# Nanobody replacements against a Methanobrevibacter protein adenylyltransferase

Target, the adenylyltransferase (possibly a single domain): MIHKTQLSKSKNSNKRKQIAIDFANSLNNPEIEKIILFGSVARGEDNKDSDIDILIVTFNVDDDLMIEDEIYGKTFDILLETGEYLSVKMIDSEHYKRHINFSFYKNIEKDGVLIG

Starting nanobody, numbered sequentially: QVQLVESGGGLVQAGGSLRLSCTASGRSLSTYAVAWFRQAPGKERDRVSAILHDGSLTWYHDSVKGRFTISRDNAKNTVYLQMNSLKPEDTAVYYCAATDTGSDDDEEPELYWGQGTQVTVSS

Here is the predicted structure of the unmutated complex.
Amino acid sequence: MIHKTQLSKSKNSNKRKQIAIDFANSLNNPEIEKIILFGSVARGEDNKDSDIDILIVTFNVDDDLMIEDEIYGKTFDILLETGEYLSVKMIDSEHYKRHINFSFYKNIEKDGVLIG
Amino acid sequence: QVQLVESGGGLVQAGGSLRLSCTASGRSLSTYAVAWFRQAPGKERDRVSAILHDGSLTWYHDSVKGRFTISRDNAKNTVYLQMNSLKPEDTAVYYCAATDTGSDDDEEPELYWGQGTQVTVSS
Repeated sequence: MIHKTQLSKSKNSNKRKQIAIDFANSLNNPEIEKIILFGSVARGEDNKDSDIDILIVTFNVDDDLMIEDEIYGKTFDILLETGEYLSVKMIDSEHYKRHINFSFYKNIEKDGVLIG
Repeated sequence: QVQLVESGGGLVQAGGSLRLSCTASGRSLSTYAVAWFRQAPGKERDRVSAILHDGSLTWYHDSVKGRFTISRDNAKNTVYLQMNSLKPEDTAVYYCAATDTGSDDDEEPELYWGQGTQVTVSS
């Protein structure tokens, strides 16, 4: 029977997604429109060397976000606690809408997972 | 096992500079992310700066940005924190911490701490 293999696969396949979800749930800033997990973790193709790729879309049309220090402090804590690196990009909603058809954002719309 | 030793702390006048070192023994830091923390008397331990295992990413708390620079020399198994334009509020015990970014998924994270070095900035 493959009981050991199932436990290892289940643990591996969920770890990075759960870290991303917990990160997103820790953010309650009202300027955040949505939080999207993308890249290999979103596709279920990640391994121990993979980054956890996250896009945060904000409502503010001006890039005066007081939350950057909180976000990068949290990614730092997660790195130290888990060994996993969250690669966070932040953009405002207008930038996202204007560039939705560019290949980077198109791939996020196809493969990304809304987590917050 | 990784053993971390901080050095380079001391007493300095406001506006002065210090360079802290975090040197590892037991294992190479080449797969480790390293961070500096500080703790002032009666306060919680606070984040200062971090550097990824290959140096490709550095992070600074806003309170030290532009004044402190983190760097690493994997050949010397050492991470540095260059502290310029020091202020009395930078007074604290400074700790380095290291975590292995290449650990197997089914292992608990390996997080190691040094014993700390005192930095005192007089007004």

All structures and binding outcomes here were computed, not measured.

## Step 1: serine 103 to proline, glutamate 110 to tyrosine

In the binder's CDR3, Ser103 grazed target Lys48, and Glu110 had no lasting contact. The pair was disfavored by the calculation. No reliable pose emerged; proline may have restricted the loop, but neither replacement could be blamed alone.

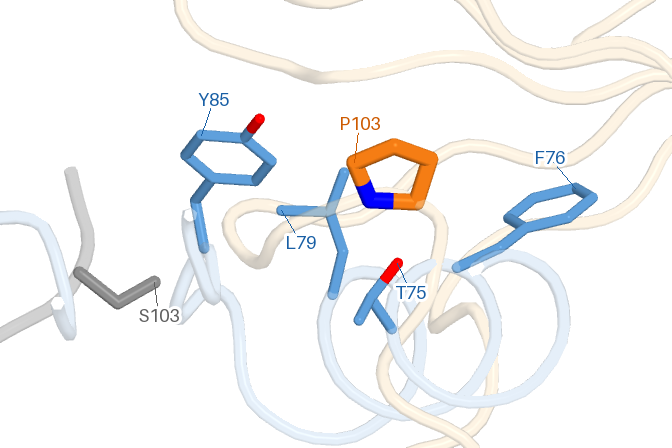
Serine 103 to proline, overlaid on the earlier pose with target Thr75, Phe76, Leu79 and Tyr85 (old side chain gray, new orange, target blue). Dashes in these pictures mark polar contacts in a single prediction; the text goes by what most predictions agree on, which may be fewer bonds.

## Step 2: leucine 52 to aspartate, aspartate 105 to tryptophan

Leu52 in CDR2 rested on target Leu79. Asp105 in CDR3 touched target Asn12 and formed a salt bridge with Arg16, though near the like-charged Glu84. Predicted affinity was lower, and the binding mode became uncertain. Putting a charge against leucine and removing an ion pair were both plausible costs.

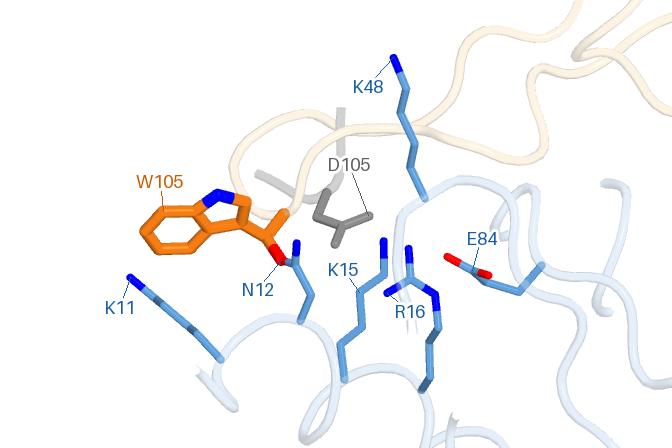
Aspartate 105 to tryptophan, with target Asn12, Arg16 and Glu84.

## Step 3: serine 103 to alanine, leucine 111 to phenylalanine

These CDR3 residues only brushed the target, Ser103 at Lys48 and Leu111 at Leu80. The variant underperformed in silico and could not be placed reliably. Such faint contacts did not explain the loss.

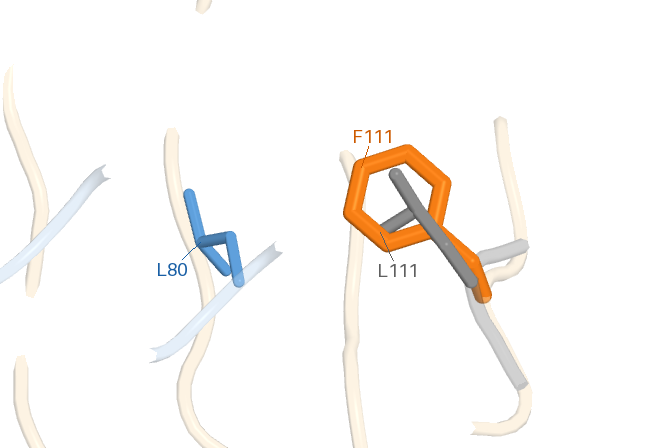
Leucine 111 to phenylalanine, with target Leu80.

## Step 4: threonine 99 to valine, aspartate 100 to asparagine

Thr99 in CDR3 lay against target Leu80 and hydrogen-bonded to its backbone, while Asp100 skimmed target Gly83. Computed binding stayed about level, and the parent sequence was kept. Val99 still touched Leu80, and Asn100 remained marginal. Valine resembles threonine without the hydroxyl, so that hydrogen bond appeared dispensable.

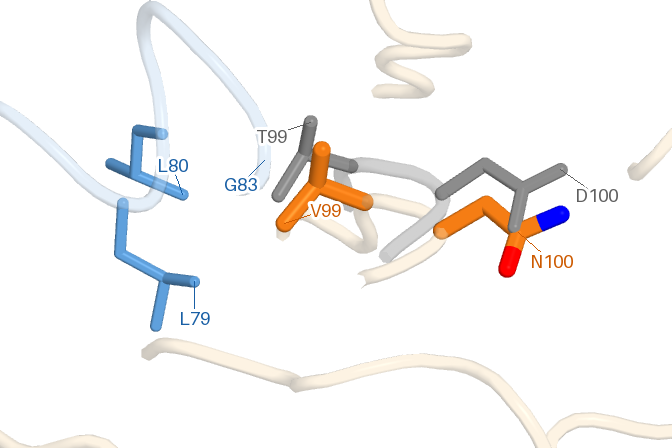
Threonine 99 to valine and aspartate 100 to asparagine, with target Leu79, Leu80 and Gly83.

## Step 5: leucine 57 to tyrosine, tryptophan 59 to histidine

In CDR2, Leu57 contacted target Tyr85, and Trp59 covered target Tyr72, Gly73 and Phe76. Computed binding went down, with no dependable pose. The smaller, more polar histidine may have covered that aromatic helix face poorly, although Tyr57 could also have interfered.

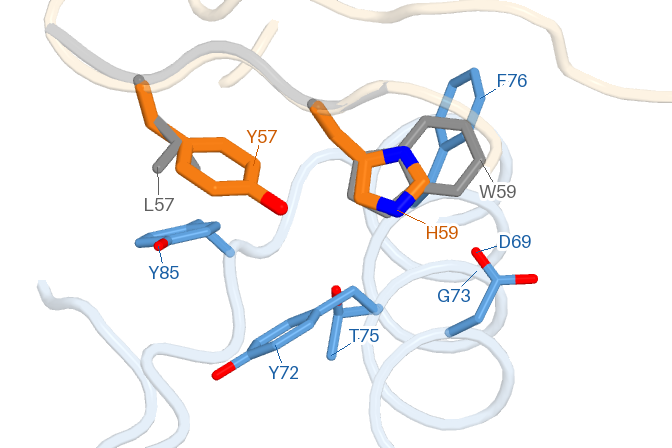
Leucine 57 to tyrosine and tryptophan 59 to histidine, overlaid on the earlier pose with target Tyr72, Phe76 and Tyr85.

## Step 6: aspartate 105 to asparagine, leucine 111 to glutamate

Asp105 held the salt bridge to target Arg16, and Leu111 sat at the fringe of target Leu80. The calculation disfavored this variant and gave no trustworthy complex. Asparagine could not keep the ion pair, and glutamate may have brought charge too near a nonpolar patch.

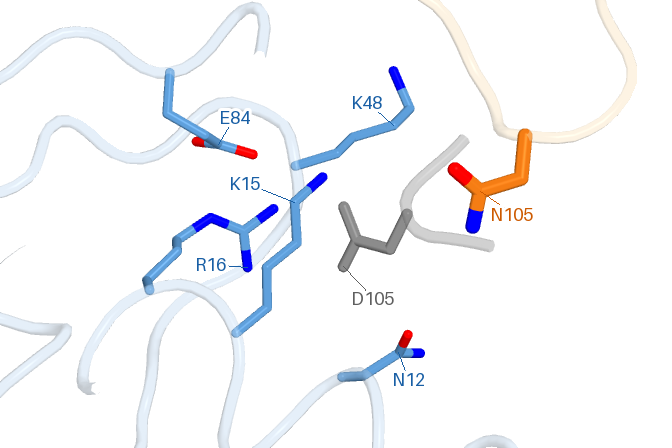
Aspartate 105 to asparagine, overlaid on the earlier pose with target Asn12, Arg16 and Glu84.

## Step 7: threonine 99 to valine, threonine 101 to valine

Thr99 made its hydrogen bond to the target's Leu80 backbone, while Thr101 lightly touched target Lys48, Leu79 and Gly83. Predicted affinity was higher, and this variant became the parent sequence.

The pose shifted. Both valines settled on target Leu79, with Val101 also reaching Tyr85. Binder Trp59 and Pro109 gained hydrogen bonds to the backbones of target Asp69 and Leu7, respectively, while binder Leu57 left Tyr85. Nonpolar side chains probably suited the Leu79 patch better than hydroxyls. Since Val99 had brought no gain in step 4, Val101 or the combination likely mattered.

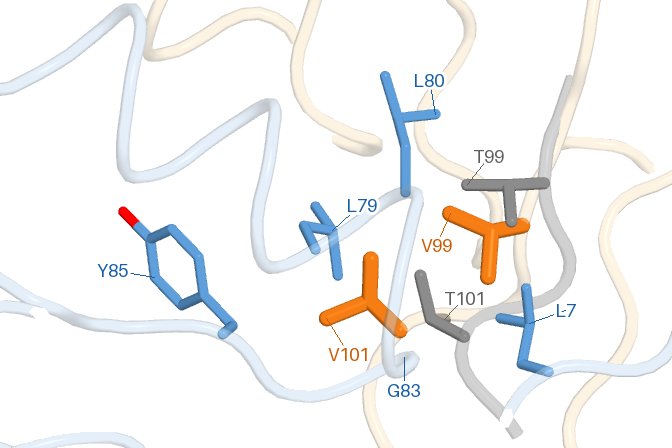
Threonines 99 and 101 to valine, with target Leu79, Leu80 and Tyr85.

## Step 8: isoleucine 51 to valine, leucine 111 to glycine

Ile51 in CDR2 grazed target Phe76. Leu111 now leaned on target Leu7 and paired backbone to backbone with Thr5. Computed binding went down sharply, leaving the pose unresolved. Glycine removed the packing side chain and may have loosened the strand-like pairing, though Val51 was not tested separately.

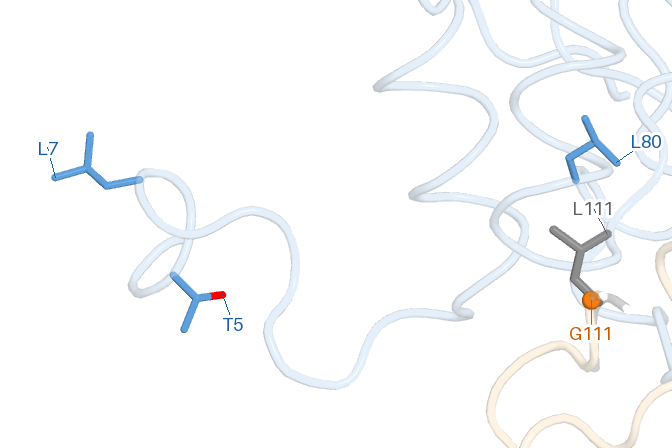
Leucine 111 to glycine, with target Thr5, Leu7 and Leu80.

## Step 9: alanine 33 to isoleucine, leucine 52 to valine

Ala33 in CDR1 was just within reach of target Leu79, and Leu52 lay against target Phe76 and Tyr85. The variant underperformed badly in silico and had no convincing pose. Isoleucine may have crowded the interface, or the shorter valine may have fallen short of the aromatic rings.

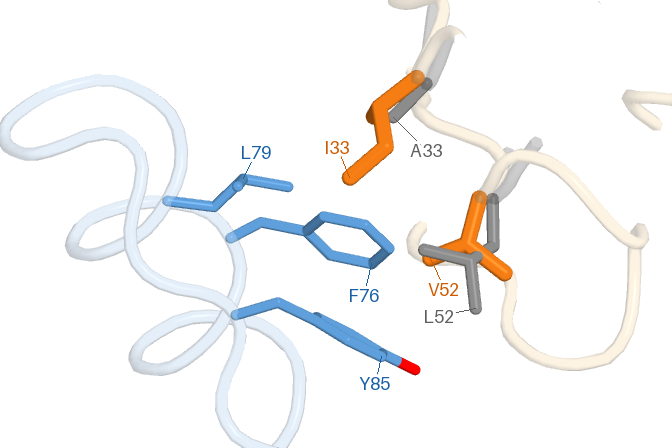
Alanine 33 to isoleucine and leucine 52 to valine, with target Phe76, Leu79 and Tyr85.

## Step 10: leucine 52 to tyrosine, leucine 57 to valine

Both leucines touched target Phe76, with Leu52 also meeting Tyr85 and Leu57 meeting Tyr72. The calculation favored the pair, which was carried forward.

Tyr52 kept both aromatic contacts and added a hydrogen bond to target Thr75. Val57 retained only Tyr72, and binder His53 gained contact with target Tyr85. Tyrosine plausibly fitted because it offered a ring to the aromatic cluster and a hydroxyl to the neighboring threonine, perhaps with room freed by the smaller valine.

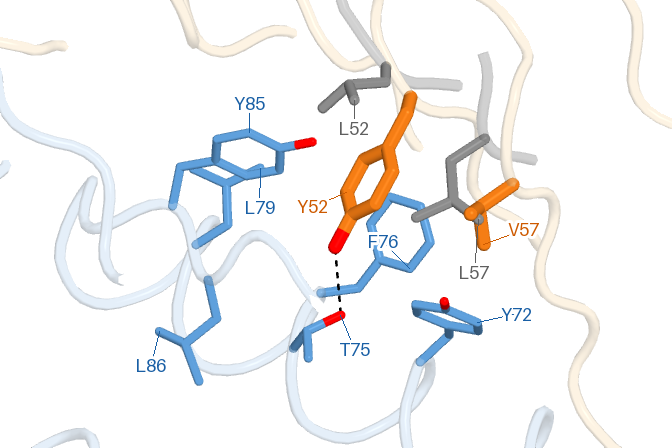
Leucine 52 to tyrosine and leucine 57 to valine, with target Tyr72, Thr75, Phe76 and Tyr85.

## Step 11: aspartate 104 to serine, glutamate 107 to phenylalanine

In CDR3, Asp104 skimmed target Asp49, and Glu107 had no consistent partner. Predicted affinity was much lower.

Ser104 stayed peripheral, while Phe107 nestled among target Asn12, Lys15, Arg16, Ile19, Thr82 and Glu84. However, the pose moved: binder Ala35 and Phe37 left target Leu80, and binder Pro109 lost its backbone bond to target Leu7. The new, mostly polar site apparently did not repay those losses.

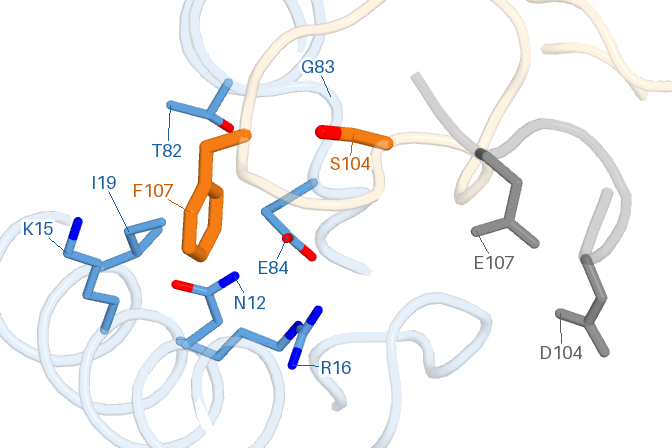
Aspartate 104 to serine and glutamate 107 to phenylalanine, with the old binder overlaid on the new pose beside target Arg16, Ile19 and Thr82.

## Step 12: proline 109 to valine, glutamate 110 to tyrosine

Pro109 touched target Leu7 and Lys9, with hydrogen bonds from its backbone to Gln6 and Leu7. Glu110 lay against target Lys4 and Gln6, forming a salt bridge with the lysine. Computed binding went up substantially, giving a new parent sequence.

Val109 kept the packing and the Leu7 bond, though not the Gln6 bond. Tyr110 covered Lys4 and Gln6 without the salt bridge. Binder Arg47, Tyr52 and Gln115 gained contacts with target Phe76, Tyr72 and His3, respectively. Valine and tyrosine both suit extended strands, so they may have steadied the pairing with the target's N-terminal strand. Tyr110 had also appeared in step 1, with a different partner and starting pose, so context probably mattered.

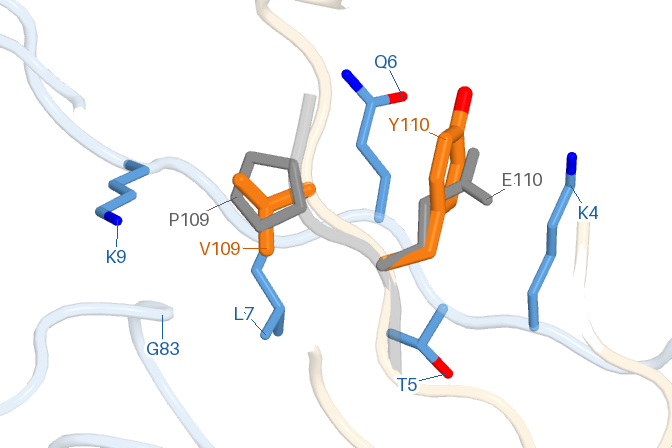
Proline 109 to valine and glutamate 110 to tyrosine, with target Lys4, Gln6, Leu7 and Lys9.

## Step 13: glutamate 107 to tyrosine, tyrosine 110 to arginine

Glu107 brushed target Lys48, and Tyr110 rested on target Lys4 and Gln6. The calculation strongly disfavored the variant, and its placement was unreliable. Arginine may have been repelled by Lys4. An aromatic residue at binder position 107 had also accompanied the loss in step 11, so either replacement could have contributed.

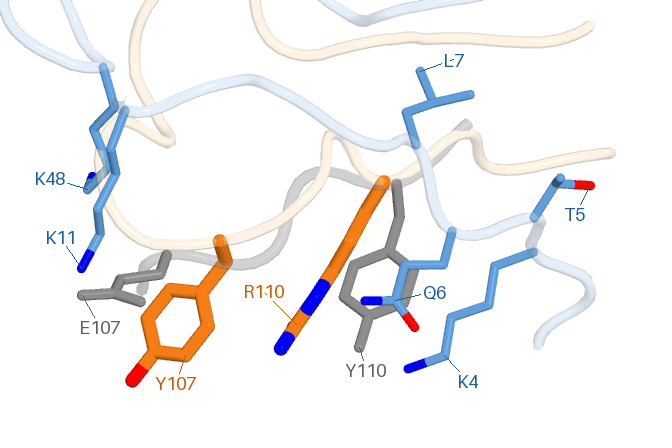
Glutamate 107 to tyrosine and tyrosine 110 to arginine, overlaid on the earlier pose with target Lys4, Gln6 and Lys48.

## Step 14: tyrosine 52 to phenylalanine, tryptophan 59 to arginine

Tyr52 contacted target Tyr72, Phe76, Leu79 and Tyr85 and hydrogen-bonded to Thr75. Trp59 spanned target Asp69, Tyr72, Gly73 and Phe76, with hydrogen bonds to Asp69. Predicted affinity was far lower.

Phe52 kept the aromatic contacts but lost the Thr75 bond. Arg59 touched only Asp69, without forming a salt bridge, and binder Ala35 and Phe37 came away from target Leu80. Losing both the hydroxyl and the broad indole ring probably unsettled the grip on the helix.

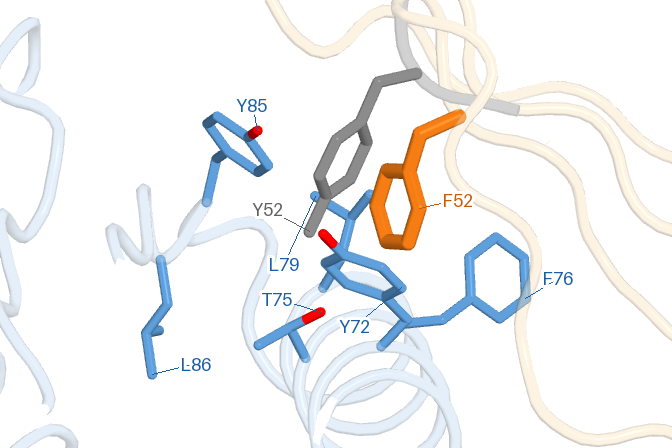
Tyrosine 52 to phenylalanine, with target Tyr72, Thr75, Phe76 and Tyr85.

## Step 15: valine 57 to proline, tyrosine 110 to glutamate

Val57 sat against target Tyr72, and Tyr110 against target Lys4 and Gln6. This pair underperformed in silico by a wide margin.

Pro57 still touched Tyr72. Glu110 regained the Lys4 salt bridge but lost Gln6, and the contacts gained elsewhere in step 12 disappeared. An ion pair seemed a poor substitute for the ring, although proline may also have strained CDR2.

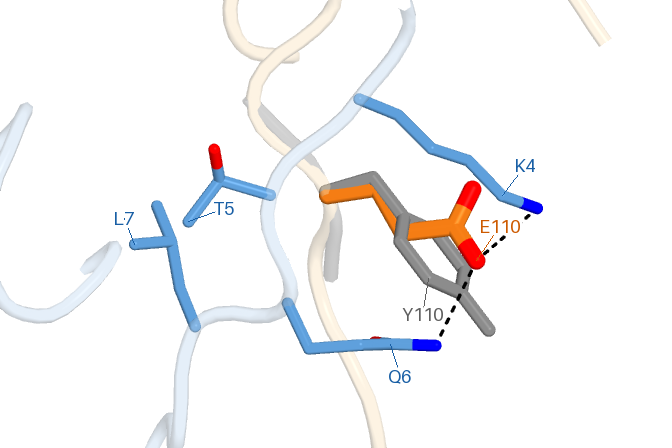
Tyrosine 110 to glutamate, with target Lys4 and Gln6.

## Step 16: tyrosine 52 to leucine, tyrosine 110 to glutamate

Tyr52 linked the target's aromatic cluster with Thr75, while Tyr110 lay across target Lys4 and Gln6. With both returned to their starting residues, computed binding went down steeply.

Leu52 held only Phe76 and Tyr85, and Glu110 again held only Lys4. Binder Arg47 lost its hydrogen bond to the target's Gly73 backbone. Glu110 was common to this loss and the previous one, which suggested a preference for tyrosine there without isolating it.

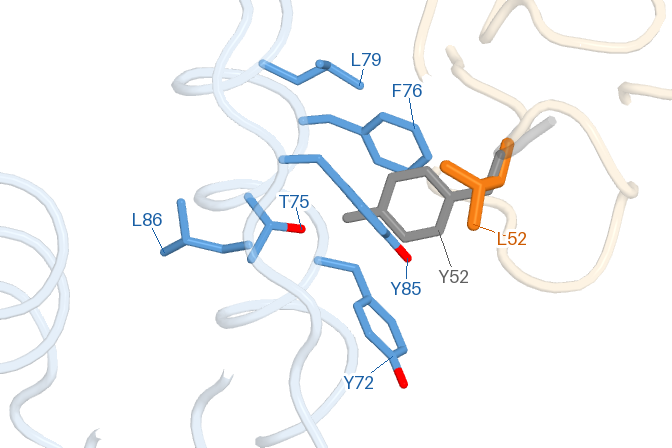
Tyrosine 52 to leucine, with target Tyr72, Thr75, Phe76 and Tyr85.

## Step 17: serine 103 to leucine, aspartate 104 to asparagine

Both residues skirted target Asp49, and Asp104 also grazed Lys48. Predicted affinity was essentially unchanged, so the parent sequence stayed. Leu103 remained marginal, Asn104 gained a backbone hydrogen bond with Asp49, and binder Gln115 stopped packing against target His3. This part of CDR3 probably contributed little directly.

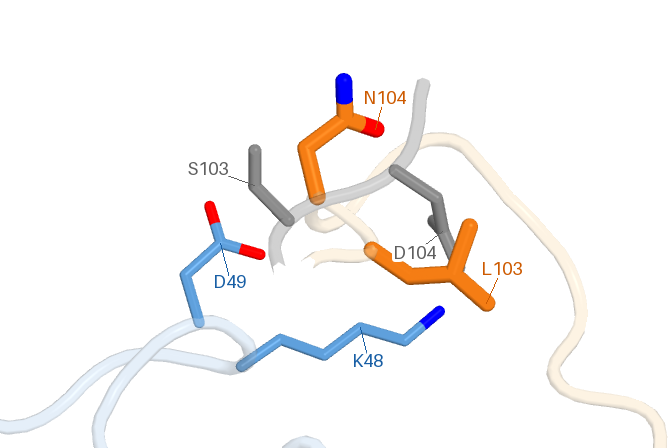
Serine 103 to leucine and aspartate 104 to asparagine, with target Lys48 and Asp49.

## Step 18: glutamate 107 to aspartate, glutamate 108 to asparagine

Glu107 made passing contact with target Lys48, and Glu108 hydrogen-bonded to target Gln6. The variant performed about equally in silico and was not adopted. Asp107 only brushed target Lys11 and Lys48, and Asn108 preserved the Gln6 bond, which apparently needed no charge. Binder Gln115 again lost its packing against target His3.

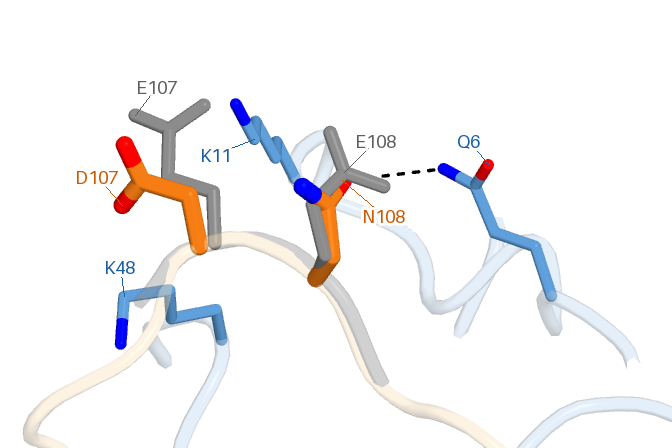
Glutamate 107 to aspartate and glutamate 108 to asparagine, with target Gln6, Lys11 and Lys48.

## The resulting design

The best design came from step 12 and carried Tyr52, Val57, Val99, Val101, Val109 and Tyr110. Its predicted affinity was far higher than that of the starting nanobody, and its interface was modelled with confidence.

Final sequence: QVQLVESGGGLVQAGGSLRLSCTASGRSLSTYAVAWFRQAPGKERDRVSAIYHDGSVTWYHDSVKGRFTISRDNAKNTVYLQMNSLKPEDTAVYYCAAVDVGSDDDEEVYLYWGQGTQVTVSS

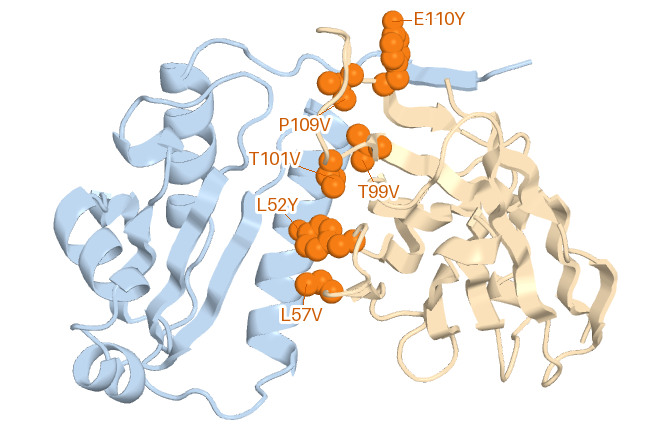
The whole final complex, with the target pale blue, the binder pale orange and the changed side chains as orange spheres.

## What this target wants from a binder

The predictions favored a binder that gripped two surfaces, although the paired replacements left individual contributions uncertain.

The first was the target helix from Asp69 to Leu80, together with Tyr85. Here the calculation favored large aromatics able to hydrogen-bond, namely binder Tyr52 and Trp59, with compact valines at 57, 99 and 101. In the framework, binder Ala35 and Phe37 covered target Leu80, while Arg47 and Lys65 formed salt bridges with target Asp77 and Asp69, respectively.

The second was the target's N-terminal stretch from Ile2 to Lys9. Binder Val109, Leu111 and Trp113 paired with its backbone, and Tyr110 and Tyr112 lay over its side chains. Strand-friendly hydrophobic or aromatic residues were favored here, while binder position 108 accepted either glutamate or asparagine.

The predictions argued against smaller or charged residues at binder positions 52 and 59, charge at 110, replacing Leu111, and aromatics at 107. Extra contacts or a salt bridge brought no predicted gain when the hold on either main surface loosened.